# Changing a nanobody against a plasmid maintenance killer protein

The starting design was a 125-residue nanobody (VHH) with no well-defined position on its target, a plasmid maintenance system killer protein from Actinomycetes. Every structure and effect described here was computed, and none has been confirmed by experiment.

Target, possibly one domain of the full protein: MIQSFGARETEELFVRGYARRWHPQLCVAATRKLSILDAASSMQDLAAIQSLRLEKLAGKREGTWSIRVNKQWRIVFQWGIDGPEGVELSDYHA

Starting nanobody: QVQLVETGGGLVQTGGSLRLSCKASGRTIDNYIMGWFRQAPGKERDFVAKIMLSGISTTYADSVKGRFTISRDNASNMVYLLMNNLKPEDTAVYYCAAQEGRSPLRRNGSGIDYWGQGTQVTVSS

Backbone model:
């Protein structure tokens, strides 16, 4: 279960299913992926879903991971003791 | 203020089904994250399921995944928990919970604004 968010707008998106910052189609797609992340009990649960393209990010914060939303957008997070932390919808090209 | 009243509990045999209902009053649930928790005798209150404002995002405890379904009807101010394939381990008092939709509902129940009084579910062998 998601424990914290890296940005207020990502938290708003997950709670409400939309946020003014992002296009409605992105909000729908990202909310579905956030729901999968929230439901996960382990990194193994995420890894078993190949369409998420779970990967470890290089060179930034130790233990930072991502799951894919689309060509441009991903959800980044750390896996804490009780689940995903610092969860944020992020642009690949940011 | 929001008052939450649970109904639909009772005695059921192993493998049976029940549907719990939660009627909210005082305010509409449109802006509330809704959830179900349960408490077995001698244990702490434990998370069961939650549903976000839109009804799209749902999360379940591992012990109930695939058997329980949470839903909401904002027009009737109702939240439901459909419980299938019940087991003796599901025996507990079930509580409806509401939290303002500003932060995600936590597994430990911190940040819950309103609790129902609970309804007893008993699953016999």
């Amino acid at each position: 279960m998601i424990q914290s968010f890296g940005a207020r707008e990502t938290e708003e998106l997950f709670v409400r299913g939309y946020a003014r910052r992002w296009h409605p189609q992105l909000c729908v797609a990202a909310t579905r992926k956030l729901s999968i992340l929230d439901a996960a009990s382990s990194m193994q649960d995420l890894a078993a879903i190949q369409s998420l393209r779970l990967e470890k990010l290089a060179g930034k914060r130790e233990g930072t991971w991502s799951i894919r939303v689309n060509k441009q957008w991903r959800i980044v997070f750390q896996w804490g003791i009780d689940g995903p932390e610092g969860v944020e919808l992020s642009d690949y090209h940011a | 203020q929001v008052q939450l009243v649970e109904t639909g509990g009772g005695l059921v045999q192993t493998g049976g089904s029940l549907r719990l209902s939660c009627k909210a009053s005082g305010r509409t649930i449109d802006n509330y994250i809704m959830g179900w928790f349960r408490q077995a005798p001698g244990k702490e209150r434990d998370f069961v399921a939650k549903i976000m404002l839109s009804g799209i995002s749902t999360t379940y405890a591992d012990s109930v995944k695939g058997r329980f379904t949470i839903s909401r009807d904002n027009a009737s101010n109702m939240v439901y928990l459909l419980m299938n394939n019940l087991k003796p381990e599901d025996t507990a008092v079930y509580y409806c919970a509401a939290q303002e939709g500003r932060s995600p509902l936590r597994r430990n129940g911190s940040g819950i604004d309103y609790w129902g009084q609970g309804t007893q579910v008993t699953v016999s062998s």

Each mutant was built from and compared with the template, meaning the best design up to that point. Residues are numbered sequentially along each chain, without an antibody numbering scheme.

## p.Leu53Thr

Replacing the nanobody's Leu53 in CDR2 with the smaller, more polar threonine was computed to be neutral. Neither version settled into a reliable pose, so there were no contacts to compare and little to learn about the position. The starting design remained the template.

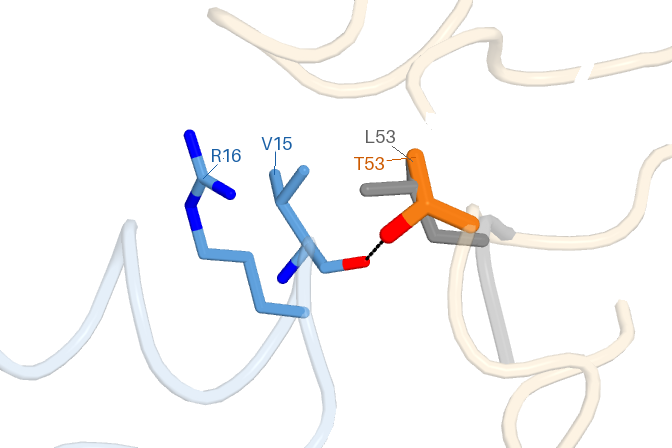
The p.Leu53Thr change near target Val15 and Arg16, with the old side chain in gray, the new one in orange and target residues in blue. Dashes in these pictures mark polar contacts in a single prediction; the text follows the consensus of the predictions, so the two can differ.

## p.Ser57Ala

This CDR2 change was computed to be favorable. The previously unsettled nanobody took up a defined pose, with its Ala57 against the target's Phe14. Alanine is serine without the hydroxyl, and a plain methyl group probably suited the aromatic ring better than a polar group in need of a hydrogen-bond partner. The mutant became the template.

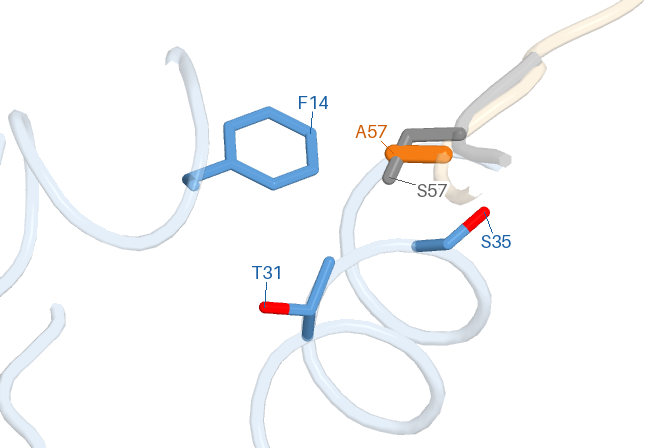
The p.Ser57Ala change with target Phe14, Thr31 and Ser35.

## p.Ile56Ser

Serine at CDR2 position 56 was computed to be unfavorable. Isoleucine had rested against target Thr31, whereas serine only grazed Arg16, Gly17 and Thr31. CDR3 loosened as well: its Pro104 lost contact with target Glu11, and its Arg106 lost a hydrogen bond to the backbone of target Ile2. A short polar side chain apparently could not replace isoleucine's hydrocarbon bulk, and the template kept Ile56.

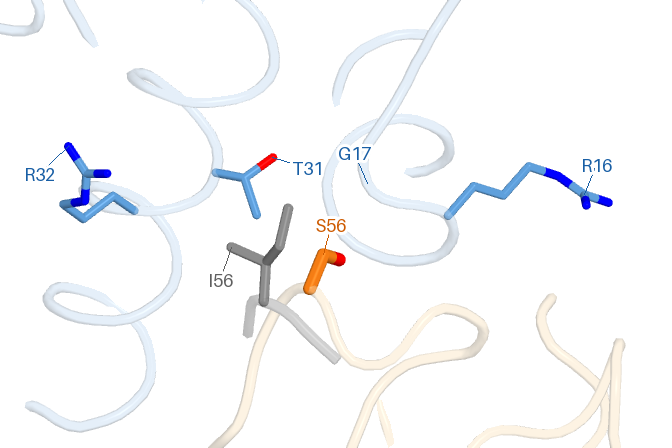
The p.Ile56Ser change with target Arg16, Gly17, Thr31 and Arg32.

## p.Ala57Leu

The computed effect of leucine at position 57 was strongly unfavorable. Alanine had fitted against target Phe14, but with leucine the nanobody no longer had a dependable pose. Together with the original serine, this suggested a tight spot that needed a side chain both nonpolar and small. Ala57 stayed.

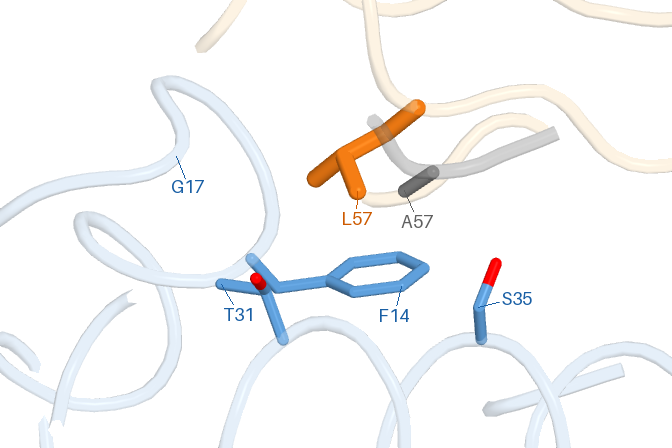
The p.Ala57Leu change with target Phe14, Gly17, Thr31 and Ser35.

## p.Ile56Leu

Exchanging Ile56 for its isomer leucine made essentially no computed difference. Firm contact with target Thr31 gave way to light contact with Thr31 and Ser35. Since serine had done worse here, hydrophobic bulk seemed to matter more than exact shape. With nothing gained, the template was unchanged.

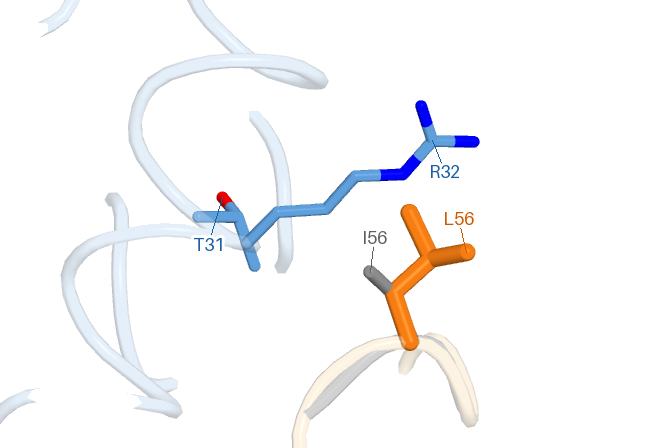
The p.Ile56Leu change with target Thr31 and Arg32.

## p.Ser103Arg

Arginine at CDR3 position 103 was computed to be unfavorable. Serine had only brushed target Glu11 and Val15. Although arginine could in principle pair with that glutamate, the mutant had no reliable pose. The long side chain may have lacked room so close to the target's helix, and Ser103 was retained.

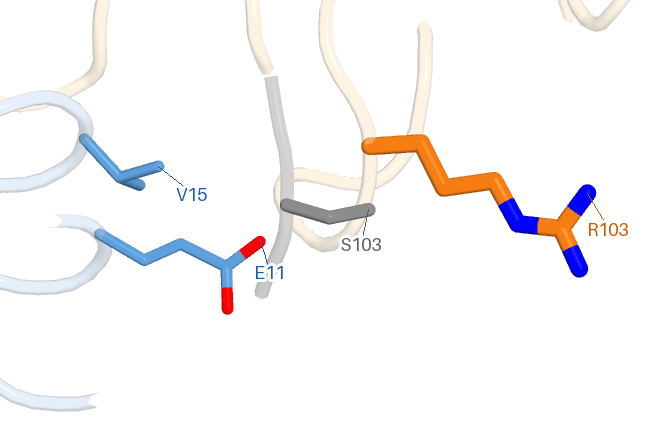
The p.Ser103Arg change with target Glu11 and Val15.

## p.Met52Trp

This enlargement in CDR2 was computed to be highly unfavorable. The nanobody's Met52 had lain against target Phe14 and Val15, and with tryptophan the pose became uncertain. Both residues are hydrophobic, but methionine is slim and can bend to fit a surface, while the broad, rigid indole ring probably could not be accommodated. The change was dropped.

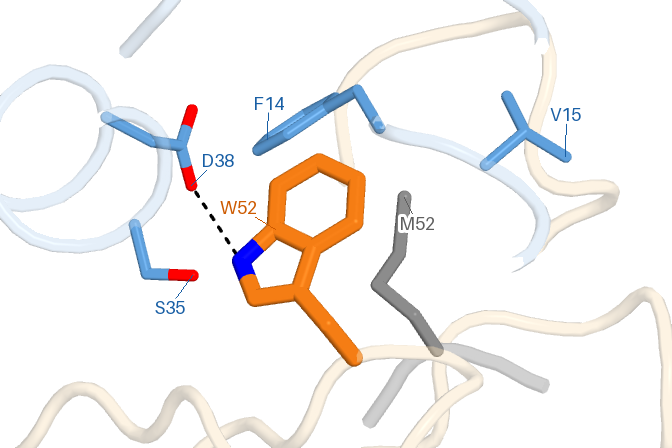
The p.Met52Trp change with target Phe14, Val15, Ser35 and Asp38.

## p.Arg106Gly

Removing the side chain of CDR3 Arg106 was computed to be unfavorable. Arginine had hydrogen-bonded to the backbone of target Ile2 and Gln3 and leaned on Gln3, while glycine made no lasting contact. The nanobody's Ile33 also lost touch with target Val15, and its Pro104 with Glu11 and Val15.

Arginine's long reach and multiple hydrogen-bond donors suit an exposed backbone, so it likely tethered CDR3 to the target's N-terminus. Glycine may also have made the loop floppier. The template kept Arg106.

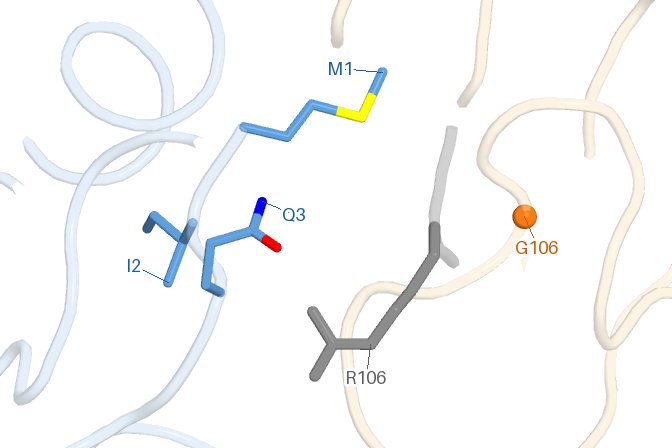
The p.Arg106Gly change with target Met1, Ile2 and Gln3.

## p.Thr59Arg

At CDR2 position 59, arginine was computed to be strongly unfavorable. Threonine had hydrogen-bonded to target Asp38 and nestled against Asp38 and Ala39, and the mutant lost its defined pose altogether. A positive charge might seem a good match for aspartate, but the site apparently called for a short hydrogen-bond donor. Thr59 remained.

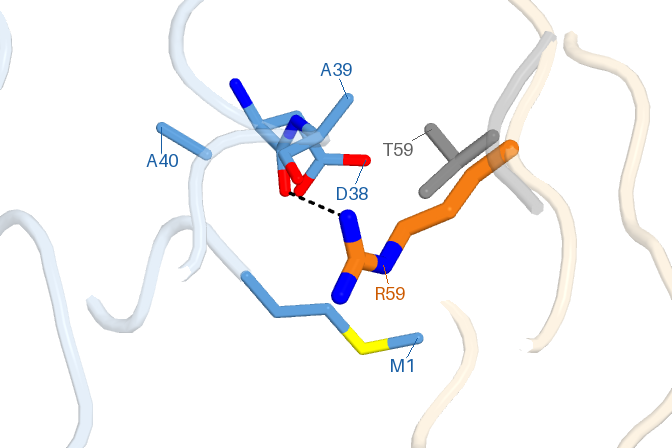
The p.Thr59Arg change with target Met1, Asp38, Ala39 and Ala40.

## p.Leu53Pro

Proline at position 53 was computed to be unfavorable. In the template, the nanobody's Leu53 formed a backbone-to-backbone hydrogen bond with target Val15 and lay against Arg16. Proline, which has no backbone NH to donate, made only a packing contact with Val15.

The neighboring Ser54 gained hydrogen bonds to the backbone of target Val15 and Arg16, along with packing against Arg16. However, the nanobody lost the contacts of Ile33 with target Val15 and Ile56 with target Thr31, plus the hydrogen bond from its Asp62 to target Ser41. The local gains seemingly did not make up for the wider disturbance, and Leu53 stayed.

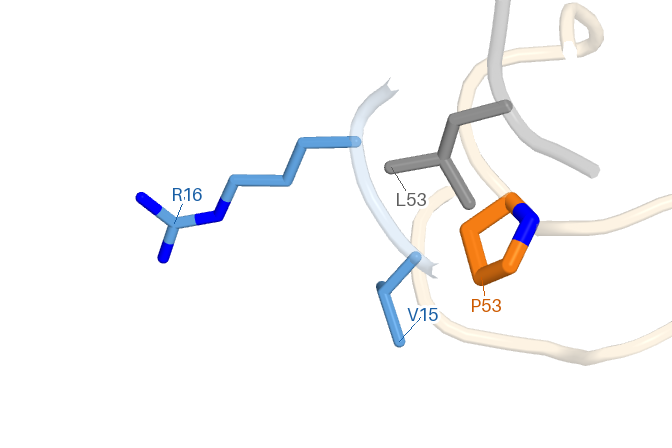
The p.Leu53Pro change with target Val15 and Arg16.

## p.Ile33Ala

Trimming Ile33 in CDR1 to alanine was computed to be strongly favorable. Isoleucine had touched target Val15, whereas alanine had no persistent target contact. Elsewhere, the nanobody's Ile56 gained packing against target Arg32, and its Thr59 lost packing against target Asp38.

These contacts did not readily explain so large a gain. One possibility was that the bulky isoleucine had kept the surrounding loops from seating well. This mutant became the template, now carrying Ala33 and Ala57.

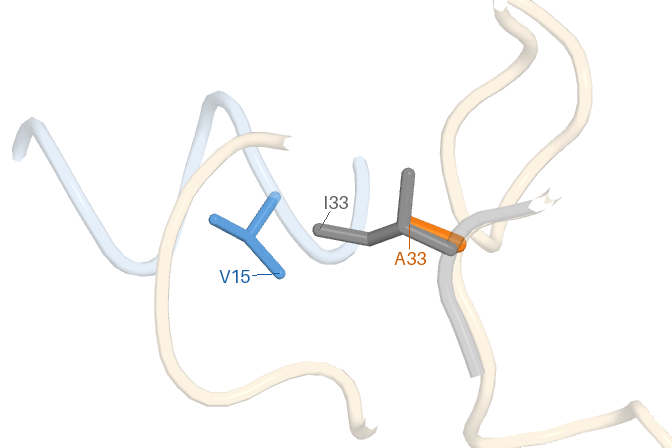
The p.Ile33Ala change with target Val15.

## p.Ile56Val

Shortening Ile56 by one carbon was computed to be unfavorable. Valine touched the same target residues, Thr31 and Arg32, so the contacts alone did not account for the decline. It may have filled the space less completely, which would fit the earlier finding that leucine was tolerated and serine was not. Ile56 was kept.

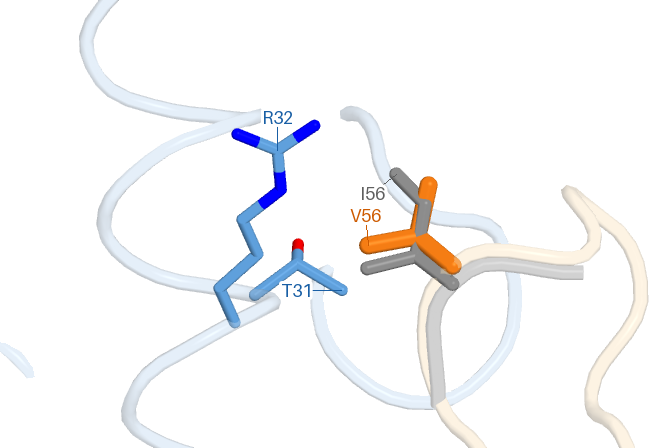
The p.Ile56Val change with target Thr31 and Arg32.

## p.Asp30Ser + p.Thr58Tyr

Together, these changes were computed to be favorable. CDR1 position 30 had no steady contact with the target as either aspartate or serine. CDR2 position 58 hydrogen-bonded to target Ser35 through its own backbone, and did so with either side chain. The contacts therefore offered no explanation, and neither change could be credited alone. Both were carried into the new template.

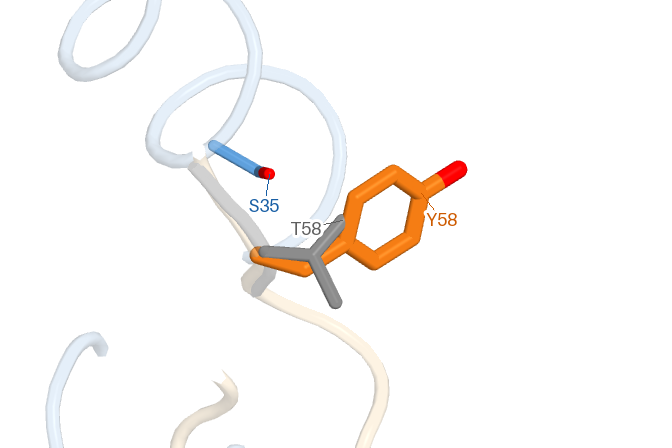
The p.Thr58Tyr change with target Ser35.

## p.Lys50Arg + p.Arg102Met

This pair was computed to be highly unfavorable. Lys50 in CDR2 had formed a salt bridge with target Asp38 and lain against target Met1, while Arg102 in CDR3 had only skimmed target Glu11. The mutant had no trustworthy pose.

Arginine preserved the charge at position 50, but its wider tip may have fitted poorly, and methionine removed a positive charge near the target's glutamate. Either or both could have been responsible, and neither was adopted.

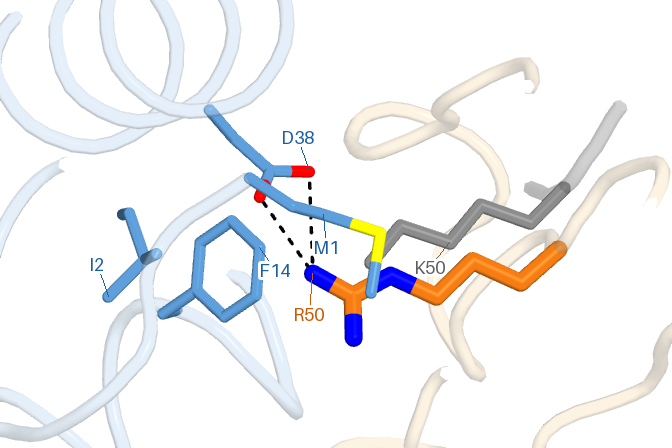
The p.Lys50Arg change with target Met1, Ile2, Phe14 and Asp38.

## p.Leu53Val

Valine at position 53 was computed to be strongly unfavorable. It preserved leucine's backbone hydrogen bond and packing with target Val15 but no longer reached target Arg16. The nanobody's Arg106 also lost its packing against target Gln3.

Proline had lost the Arg16 contact too, suggesting that leucine's length mattered once the nanobody had a defined pose. The neutral threonine result had come before there was such a pose to disrupt. The template kept Leu53.

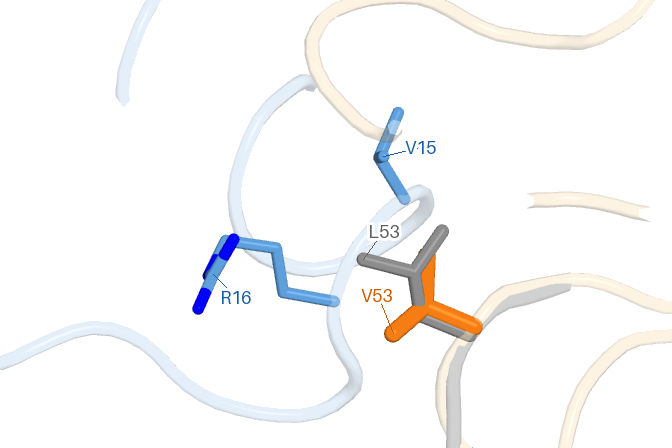
The p.Leu53Val change with target Val15 and Arg16.

## p.Thr59Leu

The computed effect of leucine at position 59 was strongly unfavorable. Threonine had hydrogen-bonded to target Asp38 while touching Met1 and Ala39. Leucine held no steady contact, and the nanobody adopted a different pose. With both a larger charged residue and a larger hydrophobic one faring badly, threonine's compact shape and hydroxyl looked well matched to this site, and it stayed.

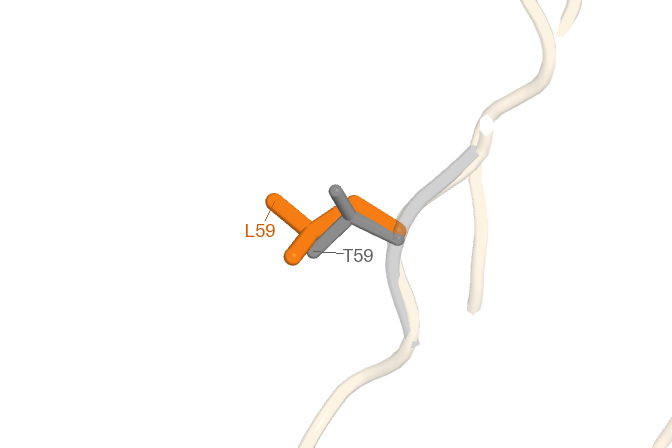
The p.Thr59Leu change, with the old nanobody laid onto the new pose and no target residue close enough to draw.

## p.Asn108Ser

This CDR3 change was computed to be about neutral. Neither asparagine nor serine engaged the target consistently. The nearby Arg106 lost its hydrogen bond to the backbone of target Ile2 and its packing against Gln3, apparently at little cost as long as the arginine itself remained. The template was left as it was.

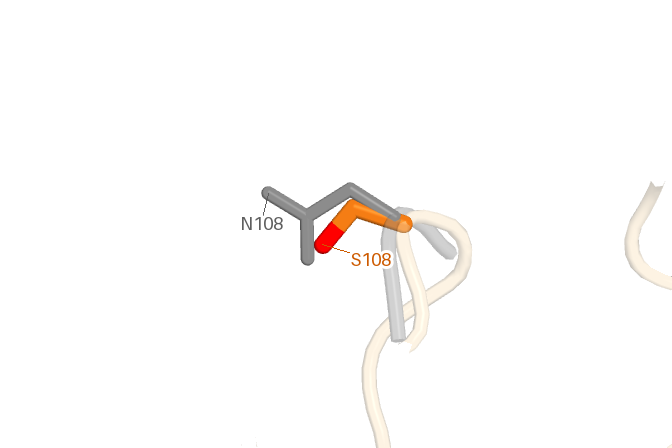
The p.Asn108Ser change, with no target residue close enough to draw.

## p.Ser54Asp + p.Arg107Ser

The combination was computed to be strongly unfavorable. Ser54 in CDR2 had lightly touched target Val15, Arg16 and Gly17, whereas aspartate grazed only Val15. Arg107 in CDR3 had rested on target Met1, and serine made no lasting contact. The pose shifted, and the nanobody's Leu53 lost its packing against target Val15.

A charge beside a hydrophobic patch could have been costly, as could the loss of arginine's long side chain, but the two effects could not be separated. Both changes were discarded.

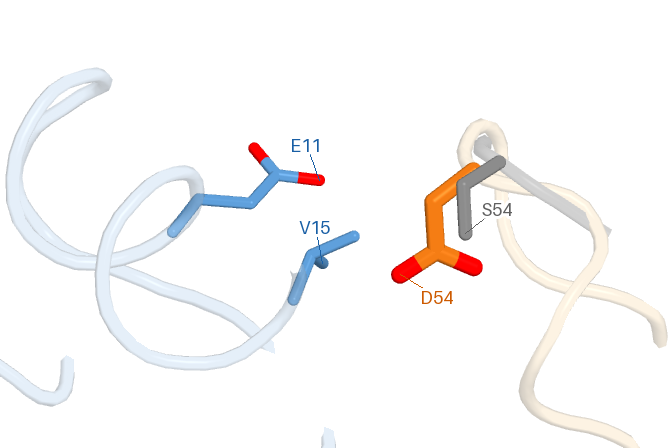
The p.Ser54Asp change with target Glu11 and Val15, the old nanobody being laid onto the new pose.

## The final design

The best design carried p.Asp30Ser + p.Ile33Ala + p.Ser57Ala + p.Thr58Tyr. It was computed to be far more favorable than the start and had a confidently predicted interface, though whether it really binds is unknown.

Final nanobody: QVQLVETGGGLVQTGGSLRLSCKASGRTISNYAMGWFRQAPGKERDFVAKIMLSGIAYTYADSVKGRFTISRDNASNMVYLLMNNLKPEDTAVYYCAAQEGRSPLRRNGSGIDYWGQGTQVTVSS

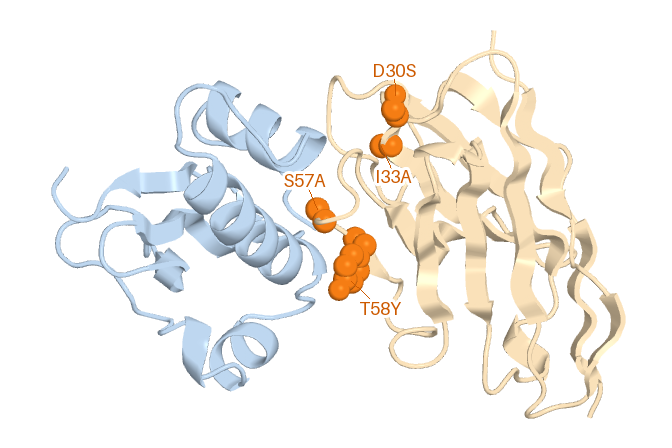
The whole final complex, with the target in pale blue, the nanobody in pale orange and side chains that differ from the start as orange spheres.

## What this target wants from a binder

The predictions favor closely fitted nonpolar side chains around target Phe14 and Val15: a tiny alanine at nanobody position 57, a flexible methionine at 52 and a proline at 104. They also favor leucine at 53, which bonds through its backbone to target Val15 and reaches Arg16, and an isoleucine-sized hydrophobic residue at 56, against target Val28, Thr31 and Arg32.

Polar contacts hold the rest of the modelled interface. The nanobody's Lys50 and Thr59 both engage target Asp38, the backbone of its Tyr58 bonds to target Ser35, and its Arg106 bonds to the backbone of target Ile2 and Gln3. Target Met1 lies against the nanobody's Phe47, Lys50, Thr59 and Arg107, while framework Asp62 and Lys65 hydrogen-bond to target Ser41 and the Ala39 backbone, respectively.

The predictions argue against larger side chains at nanobody positions 52, 57, 59 and 103, shorter ones at 53 and 56, and the loss of Arg106. At position 33 they favor alanine over isoleucine, even though that gives up a direct contact with the target.